# Nanobody mutations against a PAS domain S-box protein

The target is a PAS domain S-box protein from Chloroflexota.

Target sequence: MNLHGKGQATEKSPYDASNELYQALFEQAADGIFIADAQGKYVEVNRCGCEMLGYTREEILALSMADLIPDEDVPLELDTLRASGTLLKERRLRCKDGRLLPVEISARVATASIRVTRIATCD

Starting nanobody, numbered sequentially along the chain: QVQLQESGGGLVQAGGSLRLSCAASGSISDFSRMGWYRQAPGKEREFVAAILRFGVLEYADSVKGRFTISRDNAKNTVYLQMNSLKPEDTAVYYCAVRELGSQRYSYWGQGTQVTVSS

Here is the predicted structure of the unmutated complex.
Amino acid sequence: MNLHGKGQATEKSPYDASNELYQALFEQAADGIFIADAQGKYVEVNRCGCEMLGYTREEILALSMADLIPDEDVPLELDTLRASGTLLKERRLRCKDGRLLPVEISARVATASIRVTRIATCD
Amino acid sequence: QVQLQESGGGLVQAGGSLRLSCAASGSISDFSRMGWYRQAPGKEREFVAAILRFGVLEYADSVKGRFTISRDNAKNTVYLQMNSLKPEDTAVYYCAVRELGSQRYSYWGQGTQVTVSS
């Protein structure tokens, strides 16, 4: 019996079930999660990431990490991040409505991915 | 390649207004920011205002509420309306374009002088 009342009789493969769990955990995380390639272009973002900045997913995926940093602020420290593998920094991100949102960025280089971590919960 | 030409600078009394224009040659469809920097004698070049991708506006704190940036897509032109000018606004104003994903502005105009007398 599906707890969500779907009444599905179809058995899902273990691979499909694991992928669905990953997507739910990623999308429903309380922190904004942003994944970028080695050049800093966004390749994934979760729901909280979009909502905190006021962008759609498609809009975020058309941007790079540098595009969200105010021109007045210190530029991205990608060289430092690549050298140490991690970066923890307080920044301000430009929201679509023009607000500056204070954030704490916890970035980690894994497979050319950088994760920006929490500032506020989404709902 | 993009070339930028500023106009509209000049001499104005404090409290006055000026409107700067920046005409871009060619198409700038993949910009991250189009905007203005200024440099006063003996100082570093500083950010003034920008139009970001998707129409987001960004202003330096020193000009917020006094300056308004806008763009005419049909004319491929960016404007800076400068109101309530102060002597501290005296500088050469440069138009600049930063391409998407870049951390640096790749295209700069030659600059236009703005002088605000007290």

All structures and binding effects described here were predicted by computer, and none was measured.

## 1. F54K

F54K was predicted to be strongly deleterious. In the starting nanobody, which served as the first working design, F54 of CDR2 lay against the target's E59, A62 and L63. With lysine, the model could not place the binder reliably. Although lysine might pair with E59, it probably made a poor substitute for a broad ring covering nonpolar surface.

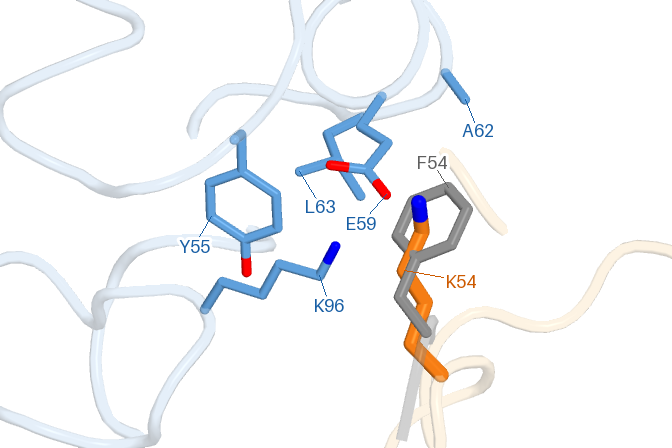
F54K beside target Y55, E59, A62, L63 and K96, with the old side chain gray, the new one orange and the target's residues blue. Throughout, dashed lines are the polar contacts of just the one model drawn; the text goes by what most predictions agree on, which may be fewer bonds.

## 2. S32D

The calculation heavily disfavored S32D. The hydroxyl of S32, in CDR1, had formed a hydrogen bond with D67 on a target helix. Aspartate likely replaced this pairing with repulsion between carboxylates, and no dependable binding pose emerged.

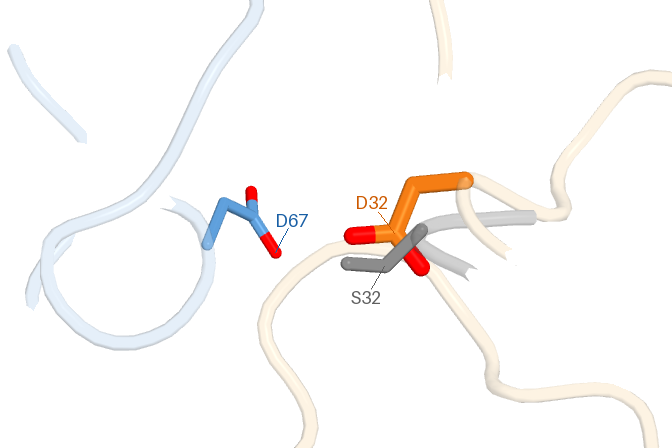
S32D next to target D67.

## 3. R33N

With R33N, predicted affinity fell sharply. R33 of CDR1 had rested against target D71, forming a salt bridge with it and hydrogen bonds with the backbone of D67 and I69. Asparagine can donate hydrogen bonds, but it is short and uncharged, which may explain why the model no longer settled on a complex.

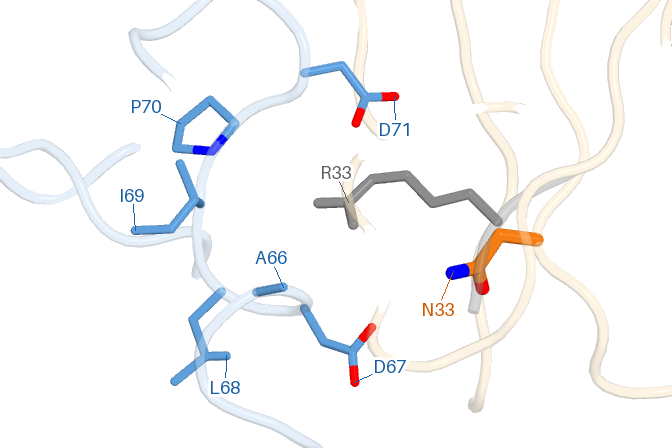
R33N with the target stretch from A66 to D71.

## 4. G101A

G101A made the nanobody less likely to bind, by the model. G101 of CDR3 had only grazed target S64 and D67, yet the alanine variant's placement was uncertain. Such light contact did little to explain the loss; the loop may have needed glycine's small size or backbone freedom.

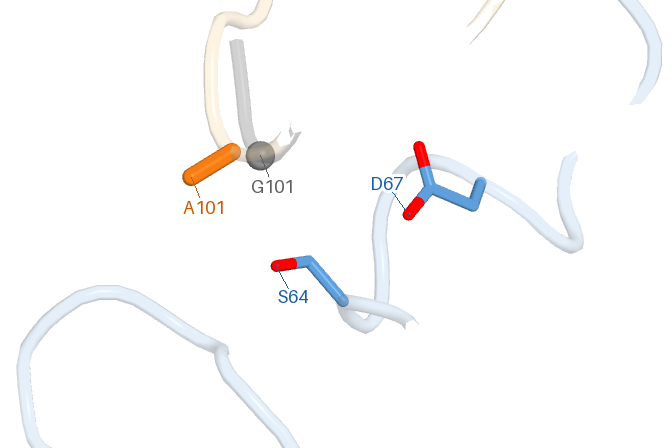
G101A near target S64 and D67.

## 5. F54M

F54M was expected to give a much weaker binder. Methionine kept this CDR2 position hydrophobic, but the model found no convincing arrangement to replace the ring's fit against target E59, A62 and L63. Together with F54K, this suggested that a flat, rigid shape mattered as well as nonpolar character.

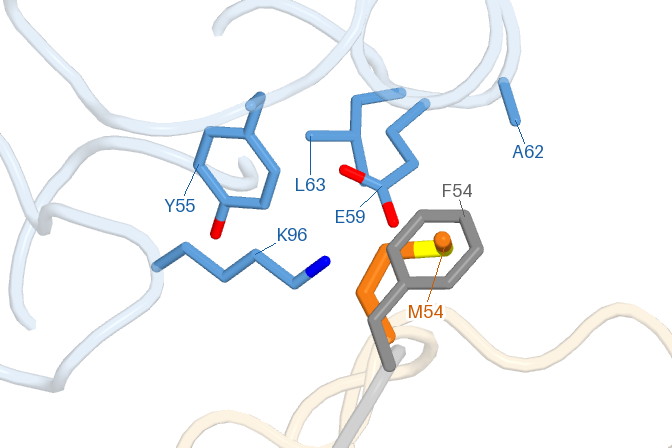
F54M among target Y55, E59, A62, L63 and K96.

## 6. R53K

R53K was predicted to be beneficial and was carried into the working design. Both arginine and lysine at this CDR2 position leaned on target L63, so the contacts did not account for the gain. Lysine retained the charge and the aliphatic stem, and its smaller tip may have been easier to accommodate.

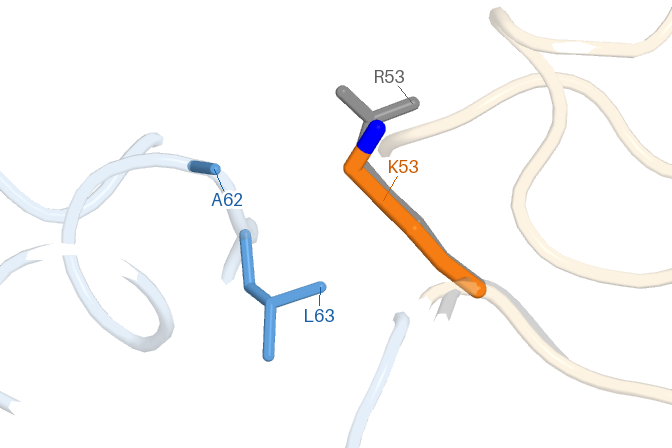
R53K alongside target A62 and L63.

## 7. G101V

Predicted affinity dropped steeply with G101V. In the updated working design, the backbone of G101 formed a hydrogen bond with target D67. The valine variant could not be positioned with confidence. As with alanine, a side chain may have crowded this close approach or altered the CDR3 turn, and branched valine would be the more restrictive of the two.

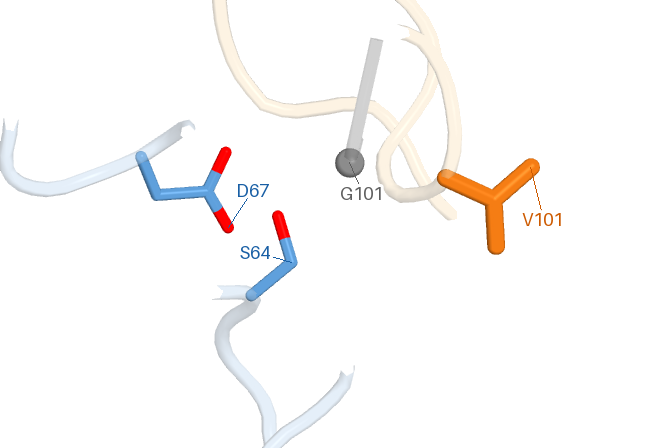
G101V beside target S64 and D67.

## 8. R33Y

By the model, R33Y was far less likely to bind. R33 had been bonded to the backbone of target I69 and salt-bridged to D71. Tyrosine offered bulk and a hydroxyl but no charge, and the pose became unreliable, suggesting that size did not replace what arginine supplied.

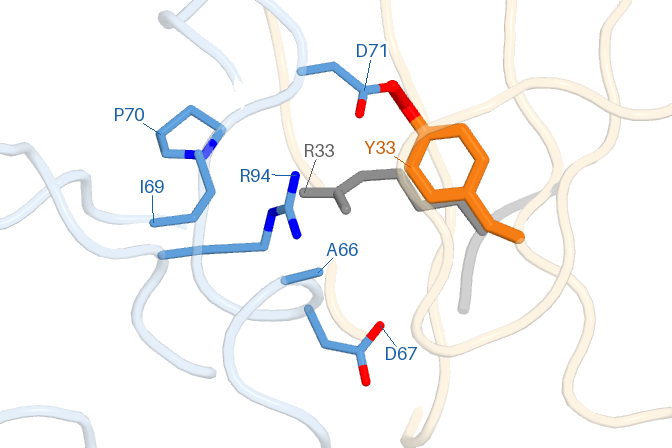
R33Y with target A66, D67, I69, P70, D71 and R94.

## 9. R33I/F54K/S102V

The combination R33I/F54K/S102V was strongly disfavored by the calculation. It removed the charge paired with target D71, the ring lying against Y55, E59 and L63, and a CDR3 serine that just brushed A66. No credible complex was obtained. F54K had already been very damaging alone, but the shares of the three mutations could not be separated.

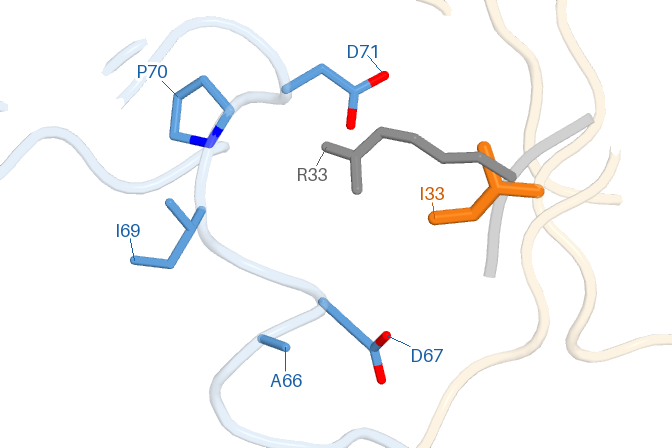
R33I near target A66, D67, I69, P70 and D71, with the variant laid onto the earlier design's pose.

## 10. A50S

A50S was predicted to be neutral, and the working design stayed as it was. A50 of CDR2 had no lasting contact with the target, whereas serine formed a hydrogen bond with D71. That carboxylate already had binder partners, and a further bond may only have repaid the cost of taking a hydroxyl out of water.

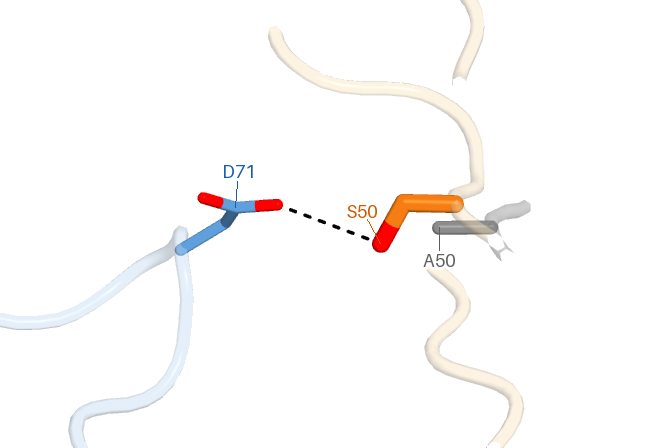
A50S next to target D71.

## 11. R33K/S102L/Q103L

R33K/S102L/Q103L was expected to be a weaker binder. K33 kept the salt bridge to target D71 but lacked arginine's hydrogen bond to the I69 backbone. L102, like serine, hardly reached A66. In CDR3, Q103 had contacted target P75 and L76 and bonded to the L76 backbone; L103 lay against A66 and L78 instead.

Elsewhere, binder K53 gained contact with A62, the G101 backbone bonded to S64, and Y105 no longer rested on D71. The retained charge may explain why the loss was milder than with other replacements of R33, although no mutation here was isolated.

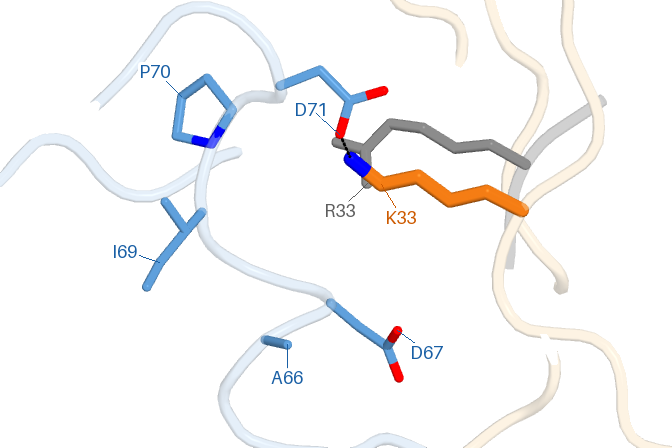
R33K with target A66, D67, I69, P70 and D71.

## 12. A50S/L100P/Q103E

Predicted affinity rose with A50S/L100P/Q103E, and all three mutations entered the working design. S50 again bonded to target D71. L100 of CDR3 had lain against D67, while proline made no persistent contact. E103 still touched L76, without glutamine's P75 contact or its bond to the L76 backbone, and binder R98 lost its bond to the A66 backbone.

The contacts offered no clear reason for the gain. Since A50S alone had been neutral, the CDR3 mutations probably contributed, perhaps by shaping the loop.

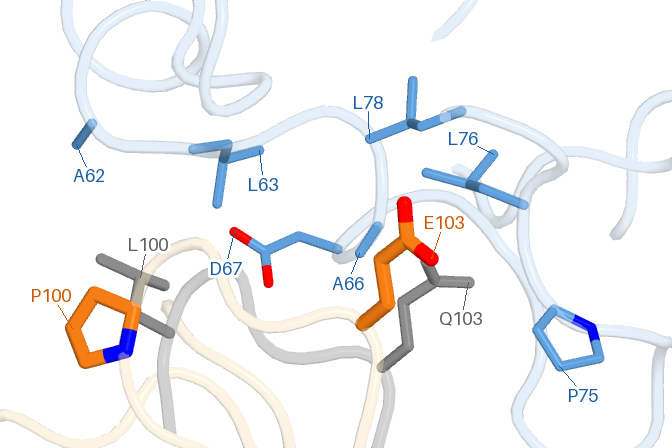
Q103E and L100P with target A62, L63, A66, D67, P75, L76 and L78.

## 13. R33F

R33F was predicted to be highly deleterious. R33 now donated hydrogen bonds to the backbone of target A66, D67 and I69 while maintaining its salt bridge to D71. A phenyl ring can do neither, which likely explains why the model could not dock this variant with any certainty.

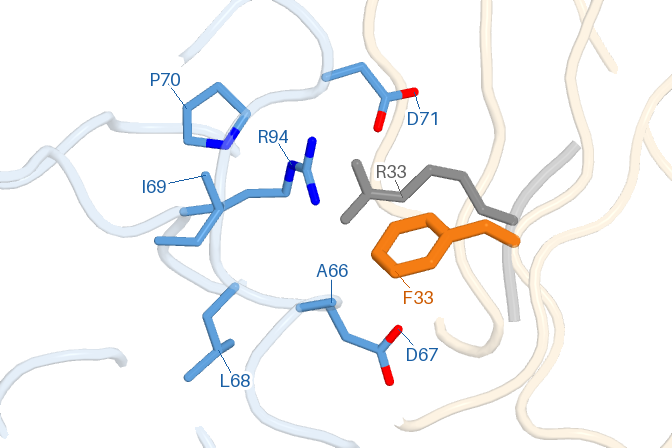
R33F facing target A66 through D71 and R94.

## 14. M34V

The calculation favored M34V, which joined the working design. Neither methionine nor valine at this CDR1 position made sustained contact with the target, so any effect was presumably indirect. This side chain usually points into a nanobody's core, where valine might have steadied the backbone bearing R33.

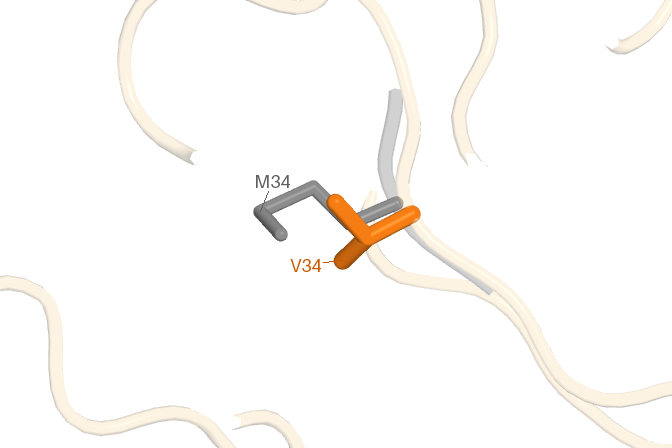
M34V, with no target residue close enough to be drawn.

## 15. R33Y/R98F/R104K

R33Y/R98F/R104K was expected to bind far more weakly. Both R33 and R98 of CDR3 had formed salt bridges with target D71, and aromatic rings took away those charges. R104, also in CDR3, had only skimmed P75. The complex was left poorly defined. R33Y alone had caused a large loss earlier, so this variant said little about the other two mutations.

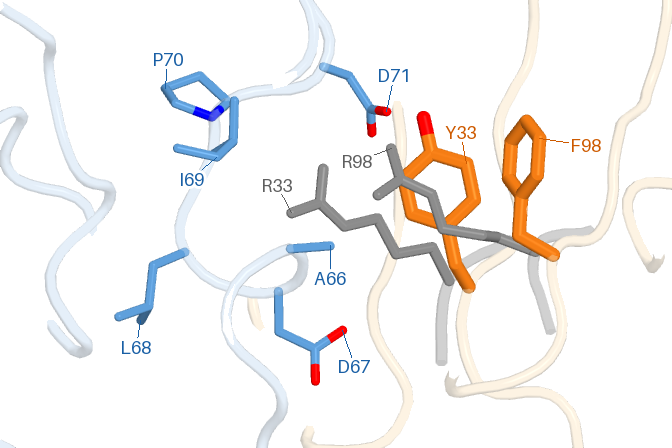
R33Y and R98F beside target A66 through D71, with the variant laid onto the earlier design's pose.

## 16. P100L

Predicted affinity fell with the reversion P100L. Where proline had stayed clear of the target, leucine made glancing contact with A62, L63 and D67, and binder R98 regained its bond to the A66 backbone. However, framework residue Y37 lost a hydrogen bond to D71, and E103 came away from L76. This single mutation showed that proline was preferred here, possibly because it held CDR3 in a shape that served other contacts.

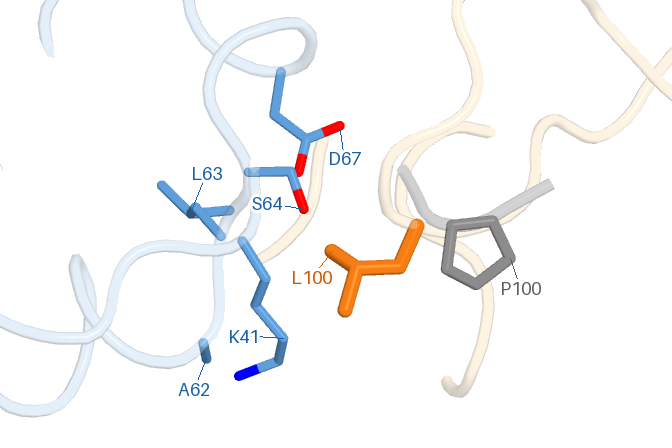
P100L near target K41, A62, L63, S64 and D67.

## 17. R33F

On the working design that now included V34, R33F was again far less likely to bind, by the model. It removed the same links to the target's A66, D67 and I69 backbone and to the D71 carboxylate, and no trustworthy pose resulted. The neighboring valine evidently did not ease the dependence on arginine.

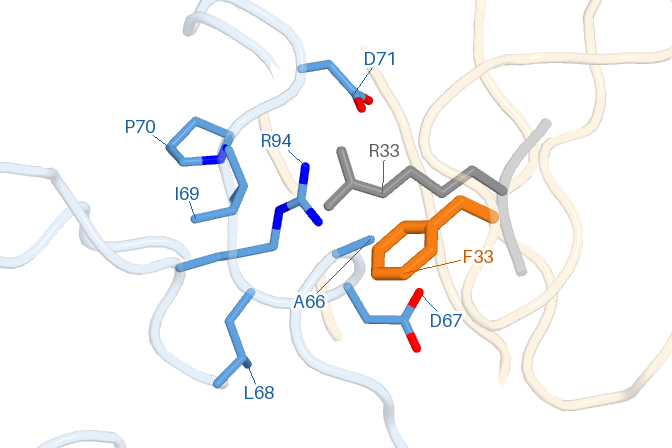
R33F with target A66 through D71 and R94.

## 18. S32D/G101Y/Y105W

S32D/G101Y/Y105W was predicted to be severely deleterious. S32 had lightly touched target D67, and D32 put a like charge beside it. G101 had skirted Q39, S64 and A66, whereas Y101 reached K41 and bonded to the A62 backbone. Y105 of CDR3 had both rested on and hydrogen-bonded to D71, but tryptophan made only marginal contact.

Binder R33 exchanged its bonds to the D67 and I69 backbone for a salt bridge with D67, and came near the positive charge of target R94. Binder K53 gained a bond to the A62 backbone, while Y37 lost its bond to D71. The new contacts apparently could not offset the disruption around D71, though no single mutation could be assigned the loss.

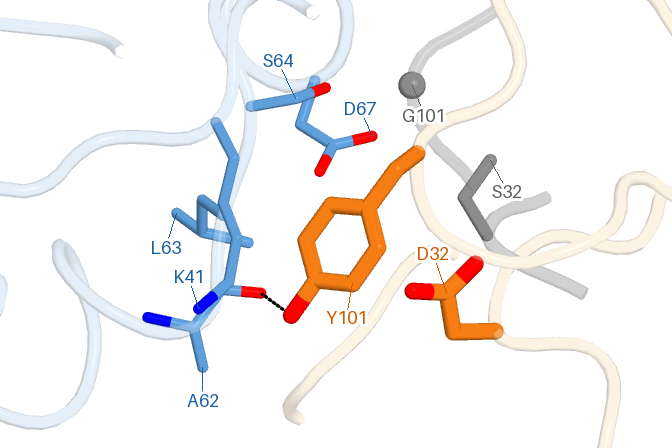
G101Y and S32D with target K41, A62, L63, S64 and D67.

## The final design and what the target favors

The best design was the working design reached in variant 14, carrying M34V/A50S/R53K/L100P/Q103E. It was expected to be a much stronger binder than the starting nanobody, with moderate confidence in the modelled interface.

Final sequence: QVQLQESGGGLVQAGGSLRLSCAASGSISDFSRVGWYRQAPGKEREFVASILKFGVLEYADSVKGRFTISRDNAKNTVYLQMNSLKPEDTAVYYCAVREPGSERYSYWGQGTQVTVSS

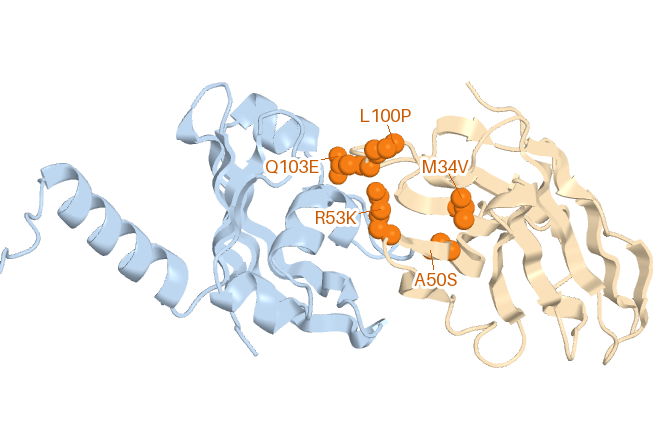
The whole final complex, with the target pale blue, the binder pale orange and the side chains that differ from the start as orange spheres.

Above all, the predictions favored positive charges and hydrogen-bond donors around D71, on a target loop. Binder R33 and R98 formed salt bridges with it, and Y37, S50 and Y105 supplied hydroxyls. Arginine suited position 33 because it could also bond to the target backbone at A66, D67 and I69.

Around this center, the calculations preferred aromatic F54 against target Y55, E59 and L63, with K53 also on L63. Binder E103 ran along target P75 to L78, bonding to the backbone, although its own contribution was never isolated. Binder F47 contacted D71 and E72, V56 contacted R94 and K96, and E58 paired with R94 despite lying near D71; these three positions were not varied. V34 and P100 were favored without steady target contact, probably for their effect on the binder's shape.

The predictions argued against an uncharged residue at binder position 33, lysine or methionine at 54, an acid at 32 facing target D67, and any of the tested replacements for G101.